# Designing a nanobody against poly(A)+ RNA export protein

Target, poly(A)+ RNA export protein: MDVAYPLLVVGTADRQVLVYDLNNPTAVFRTIASPLKWQTRVVSCFPTGKGFGMGSIEGRVAMQYVDEKEASNNFSFRCHRQDQGLSKNNTHIFPVNDISFHPVYGTFSTAGGDGVISFWDGDSKTRLKSLDAAGGPISCTAFNKNGSLFAYAVSYEWSKGHTGMTANHPNKIMLHQTKDEEVKRRPRK

Starting nanobody, numbered sequentially along the chain: QVQLVESGGGLAKPGGSLRLSCVATGTFYSINTMGWYRQAPGKDRELVAEITRGGRANYADSVKGRFTISRDDAKNAVYLQMSDLKSEDTAVYYCNIIDSPFLDLRDIDLDYWGQGTRVTVSS

The two are predicted to dock like this:
């Protein structure tokens, strides 16, 4: 679930999203069938409270507005996929584990099981930047309050020991100082 | 605004045939891939068949030799000819389109889905 007052969104196991208006929290404001056709991994509210992003276990993201008058701005796309040459049967597909919105610009990050973080501009529908793969799945992300820092958690990969399997180190927390060119909106084409 | 409208689903007997159609309307950059997915009750959605702009088709193993995908770019349509239907083909079938902008390598490939059409195969 995620919250951006007055918006509360709850993803369900049956691929629905329950939308609440926290000014009237005792009733579901709307139930939306997920436009992503696979299990929902993450839901994340827009900073504006007008909508939310969703990520699936099958490398797909959808951006949804709550108001039907804004539905023409809804879109979805594929991400966190690794092609293995020209054959689609060799494409490795990774879950979208987290989505975080830049608190000032409203652009967003996606974090994948492939260890990649990408920054996107939803208005121009373009990729702004991808960080180098972190060497393990990304489990969660966050911007600080002004968006100058971006934190992400990397799952530890097994380290080699001399005997037996060793319990791996804790997940790493990585801090990335953002640059405006990585997270600022682009002009429309 | 893009809309995908499926048709041609329904009830069939084992060994029978159905032809699914999906027509895309709206503004597109360049439709790269068109395809059909299906979802049976209690199961995950699976790819059935897809076809690229160049005409290369890929099929799930479970349907090879029985189903044929084709596309008509003048109509922005994709078709699935289903033959020798089996009870395990019972599912909701969904049309999928990937619209690829031409202008910049950073452009997002847009993912569109139809509402689905039910196919039931029973005696």
């Amino acid at each position: 679930m995620d919250v951006a007052y007055p918006l509360l969104v709850v993803g369900t196991a049956d691929r629905q999203v329950l939308v609440y208006d926290l000014n009237n929290p005792t009733a579901v404001f709307r139930t939306i069938a997920s436009p992503l056709k696979w299990q929902t991994r993450v839901v994340s509210c827009f900073p504006t409270g007008k909508g939310f992003g969703m990520g699936s276990i099958e490398g797909r993201v959808a951006m949804q507005y709550v108001d039907e008058k804004e539905a023409s701005n809804n879109f979805s796309f594929r991400c966190h996929r690794q092609d293995q040459g020209l054959s689609k049967n060799n494409t490795h597909i990774f879950p979208v584990n987290d989505i975080s919105f830049h608190p000032v610009y409203g652009t967003f990050s996606t974090a994948g099981g492939d260890g990649v973080i990408s920054f996107w501009d939803g208005d121009s529908k373009t990729r702004l930047k991808s960080l180098d793969a972190a060497g393990g799945p990304i489990s969660c992300t966050a911007f600080n309050k002004n968006g100058s820092l971006f934190a992400y958690a990397v799952s530890y990969e097994w380290s080699k020991g001399h005997t037996g399997m060793t319990a791996n180190h804790p997940n790493k927390i990585m801090l990335h100082q953002t640059k405006d060119e990585e997270v600022k909106r682009r002009p429309r084409k | 605004q893009v809309q995908l409208v499926e048709s041609g689903g329904g009830l069939a007997k084992p060994g029978g045939s159905l032809r699914l159609s999906c027509v895309a309307t709206g503004t597109f950059y360049s439709i790269n891939t068109m395809g059909w997915y299906r979802q049976a009750p209690g199961k995950d959605r699976e790819l059935v068949a897809e076809i690229t702009r160049g005409g290369r088709a890929n099929y799930a193993d479970s349907v090879k030799g029985r189903f044929t995908i084709s596309r008509d770019d003048a109509k922005n349509a994709v078709y699935l000819q289903m033959s020798d239907l089996k009870s395990e083909d019972t599912a909701v079938y969904y049309c999928n389109i990937i619209d690829s902008p031409f202008l910049d390598l950073r452009d997002i490939d847009l993912d569109y889905w139809g509402q689905g059409t039910r196919v039931t195969v029973s005696s």

All structures and outcomes here are computed predictions, not experimental measurements.

## D104P and D111N

Both substitutions are in the binder's CDR3. D104 grazes target K189, while D111 forms a salt bridge with target R60 and hydrogen-bonds to S76. The design comes out behind in the prediction, with no reliable pose. Asparagine keeps aspartate's shape but not its charge, so losing the salt bridge is a plausible cause.

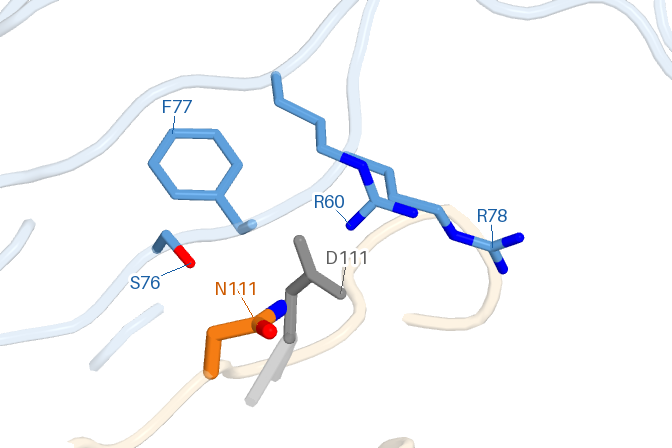
D111N near R60, S76, F77 and R78, with the old side chain gray, the new one orange and target residues blue. Dashes in these pictures mark polar contacts in a single prediction; the text counts only contacts that most of the models share.

## N96G and I98L

At the base of CDR3, N96 brushes target R60 and I98 rests against target R78. The calculation disfavors the pair and cannot place the binder confidently. Glycine may loosen the loop's base, or leucine's different branching may fit poorly.

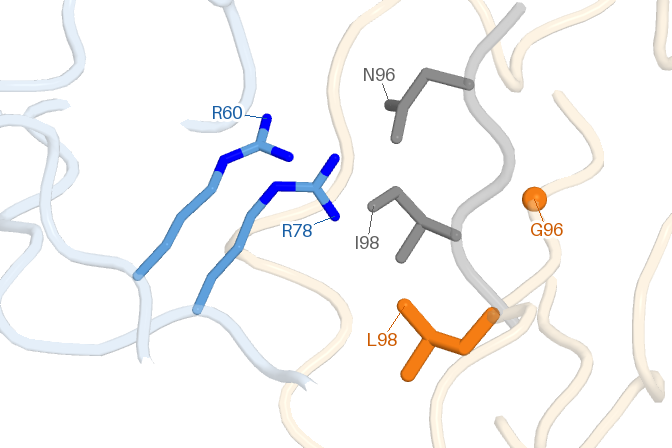
I98L and N96G near target R60 and R78.

## D104Y and L110F

Binder D104 has only its light contact with target K189, whereas L110 sits against target F75 and K125. Making both aromatic is predicted to be damaging, and the pose becomes uncertain. A rigid ring may not fit the space leucine fills.

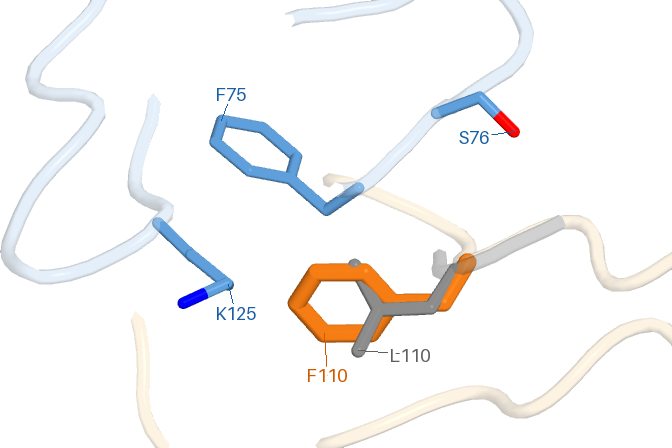
L110F overlaid on the earlier pose, near target F75, S76 and K125.

## D104E and L110F

The same leucine, against target F75 and K125, is replaced, but binder 104 now stays acidic near K189. This design also comes out behind, without a dependable pose. Since D104E is conservative, suspicion falls on L110F, though it is never tested alone.

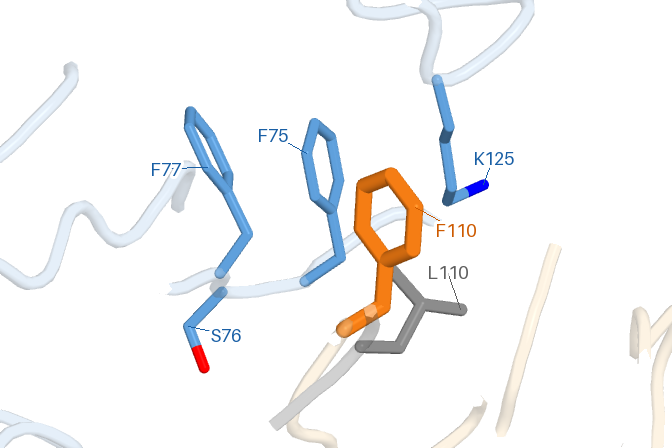
L110F near target F75, S76, F77 and K125.

## E50Y and N58W

In CDR2, E50 skims target K88 and N58 has no consistent partner. The calculation disfavors these substitutions and finds no trustworthy placement. The old contacts are too sparse to explain why.

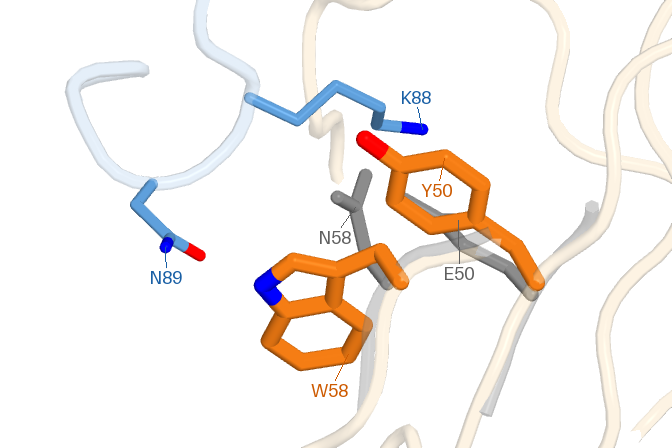
E50Y and N58W overlaid on the earlier pose, near target K88 and N89.

## R106L, D107V and D109T

Binder R106 makes a backbone hydrogen bond with target R127 and lies near the like-charged R186. D107 forms a salt bridge with K189, and D109 lightly touches target residues 76 to 78. The combination is predicted to be damaging, with no settled pose. Removing three charges could alter both the loop's shape and its attraction to this basic surface.

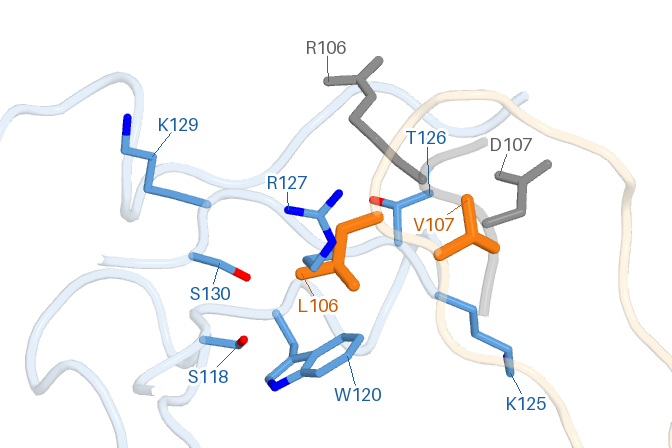
R106L and D107V overlaid on the earlier pose, near target K125, T126, R127 and K129.

## I108L and D111N

Binder I108 nestles against target F77, W120, K125 and T126, with a backbone bond to K125, and D111 pairs with R60. The design comes out behind and cannot be positioned reliably. Leucine keeps the hydrophobicity but changes the shape, so either poorer packing or the missing acid could be responsible.

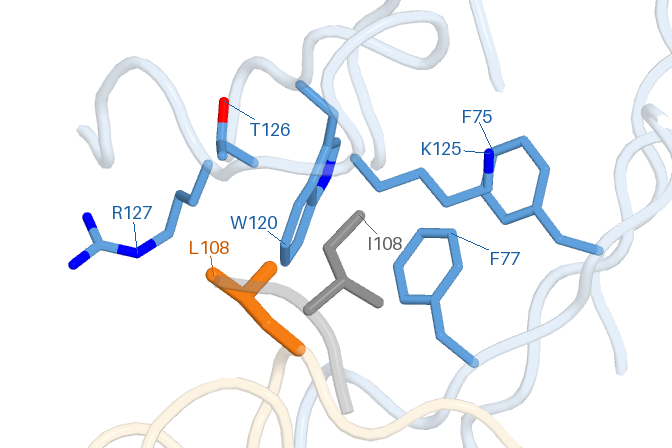
I108L overlaid on the earlier pose, near target F77, W120, K125 and T126.

## R106D, I108V and D111N

These replace the binder's arginine near target R186, its isoleucine against F77 and W120, and its acid at R60. The calculation disfavors the result, leaving the pose unresolved. Any relief of repulsion from R186 apparently fails to offset a smaller hydrophobic side chain and a lost salt bridge.

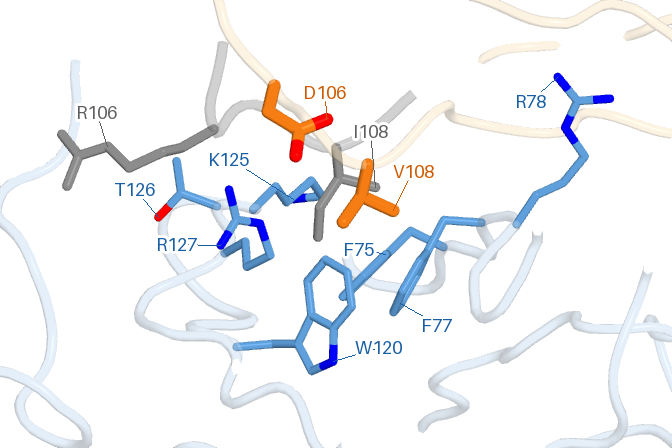
I108V and R106D overlaid on the earlier pose, near target F77, W120 and R127.

## N58K, R106D and I108V

Binder N58 has no regular contact, R106 bonds to target R127 through its backbone, and I108 lies against F77 and W120. Once more the design comes out behind, with an uncertain pose. D111 is intact here, so keeping that acid is not enough to rescue this combination.

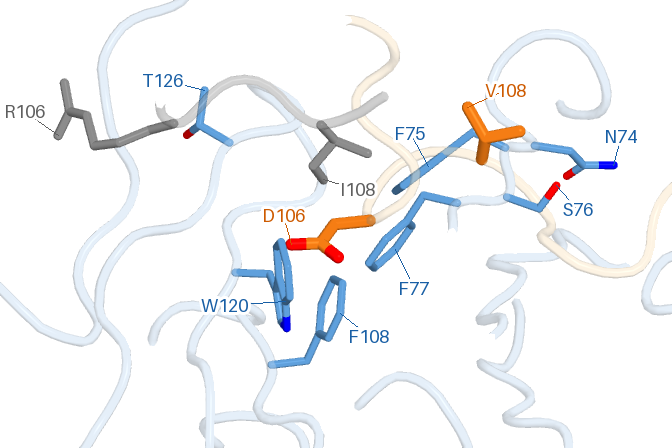
I108V and R106D overlaid on the earlier pose, near target F77, W120 and T126.

## I108Q and D111W

The binder's contacts with the target's F77/W120 patch and with R60 are both changed. This is predicted to be damaging, and no convincing pose emerges. A polar amide probably suits the aromatic patch poorly, and tryptophan cannot form a salt bridge.

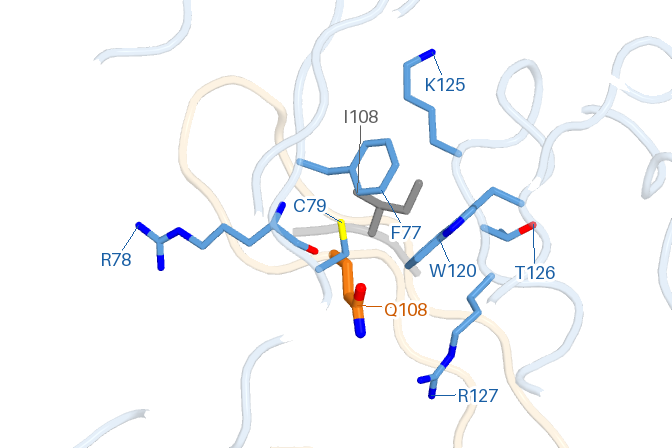
I108Q near target F77, W120, K125 and T126.

## L103R, D107P and D111E

Binder L103 has no stable partner, D107 pairs with target K189, and D111 with R60. The design comes out ahead in the prediction and replaces the starting sequence as the best design so far.

E111 keeps the salt bridge and the backbone pairing with S76, and now also packs against R60. R103 leans on K189, while P107 has no steady contact, so the old K189 salt bridge is dispensable here. Binder Y37 gains a hydrogen bond to R60, and D109 a backbone bond to R78. Glutamate's reach and proline's stiffness may both help, but their effects cannot be separated.

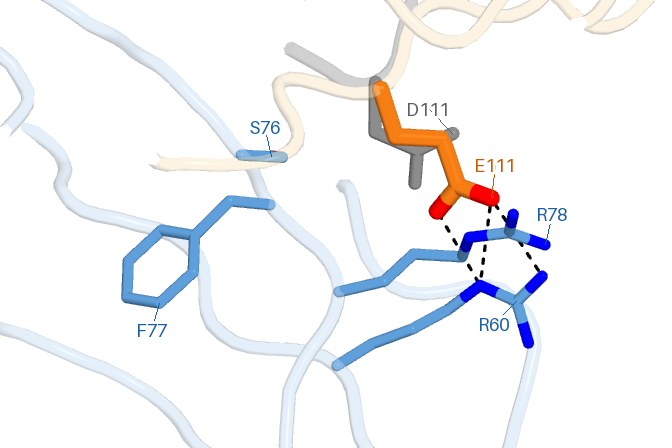
D111E near target R60, S76, F77 and R78.

## I108V and E111N

In the updated binder, I108 still lies against target F77, W120 and K125, and E111 pairs with R60. The calculation strongly disfavors changing them, and the pose is no longer reliable. Less hydrophobic contact and no acid are the likely costs.

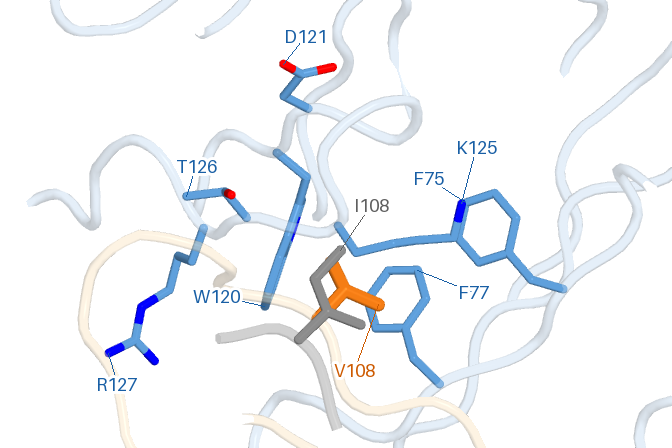
I108V overlaid on the earlier pose, near target F77, W120 and K125.

## T33I and P101R

T33 in CDR1 has no lasting contact, and P101 in CDR3 grazes target K125. The pair is predicted to be advantageous and is carried forward.

R101 hydrogen-bonds to the backbone of target S124 and R188, while I33 only brushes R78. Binder R103 gains bonds to T126 and the P187 backbone. The Y37 bond to R60, the R106 backbone bond to R127 and the L110 contact with F75 are lost. Arginine can donate hydrogen bonds to backbone carbonyls, which may explain why it suits even this basic region.

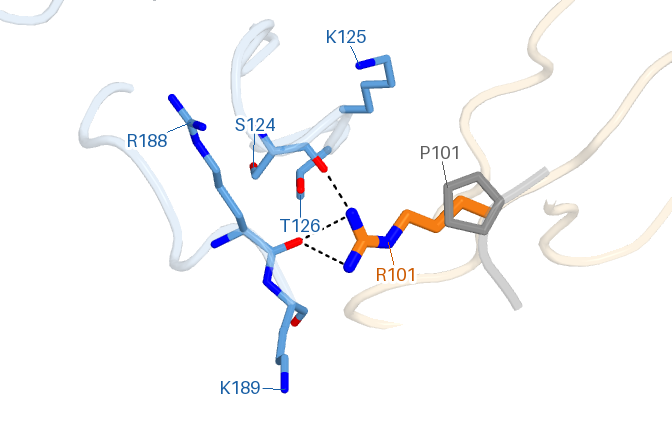
P101R near target S124, K125, T126, R188 and K189.

## D104K, D109N and E111M

Binder D104 is now free of the target, D109 pairs with the R78 backbone, and E111 forms salt bridges with both R60 and R78. The design comes out far behind, lacking a credible pose. Removing three acids and adding a lysine probably works against such a positive surface.

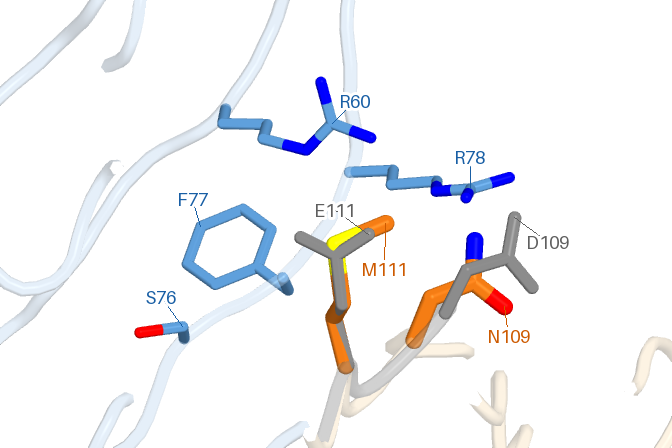
E111M and D109N overlaid on the earlier pose, near target R60, S76 and R78.

## I98V and F102Y

Binder I98 rests on target R78, and F102 makes no steady contact. The calculation favors the pair, making this the best design so far. V98 still touches R78, Y102 has no regular partner, and binder N58 shifts from K88 to N89. These small changes do not clearly explain the gain.

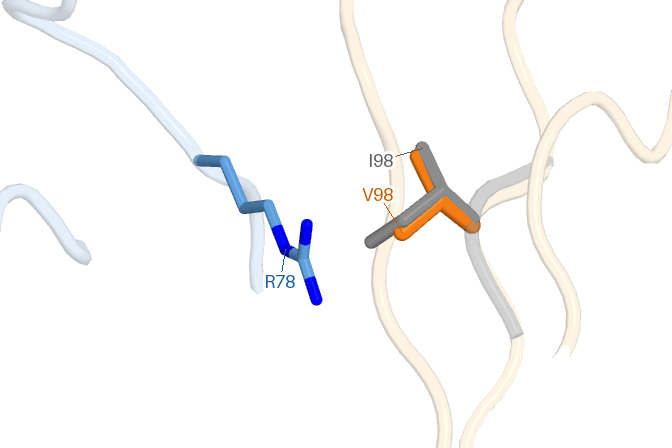
I98V beside target R78.

## R101W, R103E and P107Y

Binder R101 bonds to the backbone of target S124, R188 and K189, R103 to T126 and P187, and P107 through its backbone to R127. Replacing all three is predicted to be highly damaging. W101 and Y107 merely graze T126, E103 loses contact, and binder R106 loses its bond to L128. The collapse of this hydrogen-bond network probably accounts for the drop.

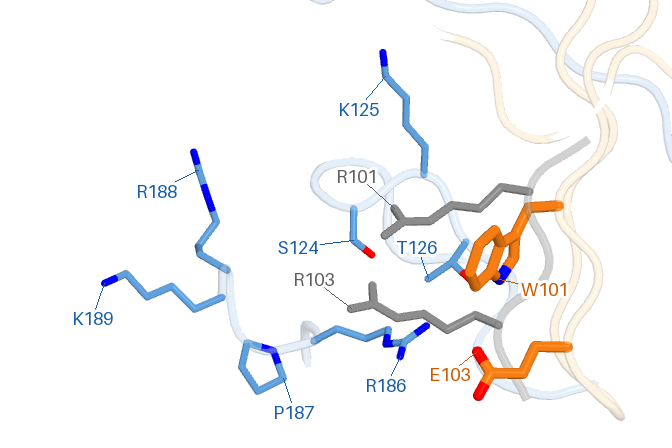
R103E and R101W near target S124, T126 and residues 186 to 189.

## E50L and R101N

Binder E50 now brushes target R78, while R101 holds the backbone of S124, R188 and K189. The design comes out behind in the prediction. L50 finds target G85 and L86, but N101 contacts nothing steadily. Binder R103 also loses its bond to T126, and N58 its contact with N89. Asparagine seems too short to do arginine's job.

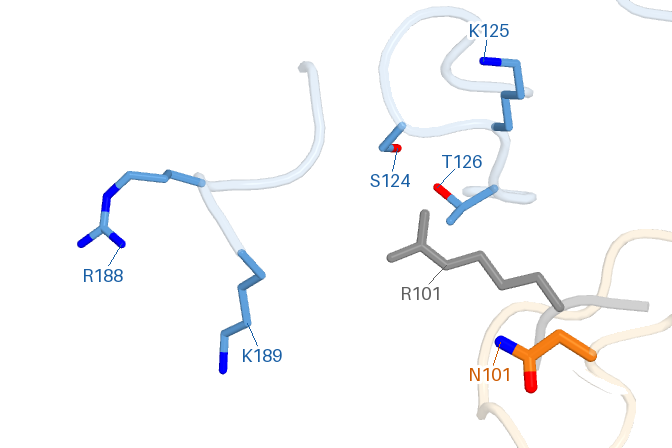
R101N near target S124, R188 and K189.

## N58Q and D109M

Binder N58 lies against target N89, and D109 pairs with the R78 backbone. The calculation strongly disfavors this design. M109 keeps the backbone bond and packs against R78, but Q58 loses contact and the pose shifts. Binder R106 gains bonds to R127 and S130 while nearing R127's positive charge, and Y37 leaves W38 and R78. The new local contacts apparently do not make up for the displaced framework.

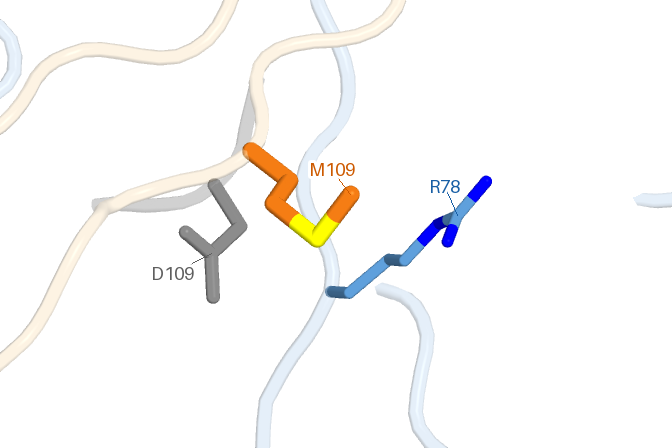
D109M beside target R78.

## The best design overall

The best design carries T33I, I98V, P101R, F102Y, L103R, D107P and D111E. It comes out far ahead of the start in the prediction, with a confidently modelled interface.

Final sequence: QVQLVESGGGLAKPGGSLRLSCVATGTFYSINIMGWYRQAPGKDRELVAEITRGGRANYADSVKGRFTISRDDAKNAVYLQMSDLKSEDTAVYYCNIVDSRYRDLRPIDLEYWGQGTRVTVSS

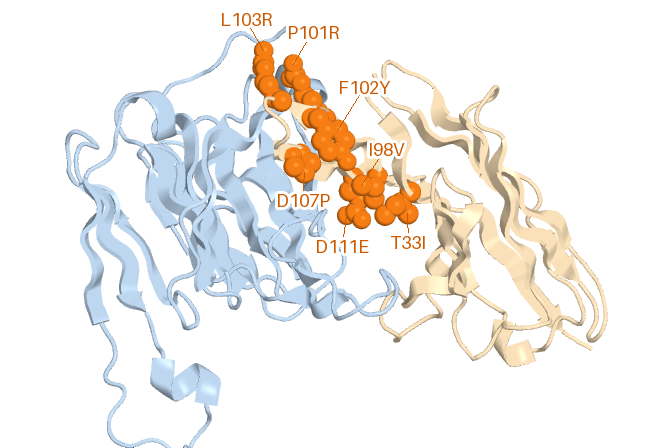
The final complex, with the target pale blue, the binder pale orange and substituted side chains as orange spheres.

## What this target wants

The predictions favor a CDR3 that pairs its backbone with target S76 and R78 and presents an acid at binder 111, with glutamate reaching both R60 and R78. They favor isoleucine at 108 against target F77 and W120, leucine at 110 against K125, and valine or isoleucine at 98 against R78. Arginines at binder 101 and 103 supply hydrogen bonds around target S124, T126 and residues 187 to 189, while R106 and P107 hold R127 and L128.

In the framework, binder Y37, R45 and W113 surround target W38, and D44 pairs with R15. These positions are never varied, so their importance is inferred from contacts alone.

The calculation disfavors designs that neutralize 111, alter I108, put phenylalanine at 110, or replace R101, R106 or D109. Every design combines substitutions, so these preferences are patterns across designs rather than isolated effects.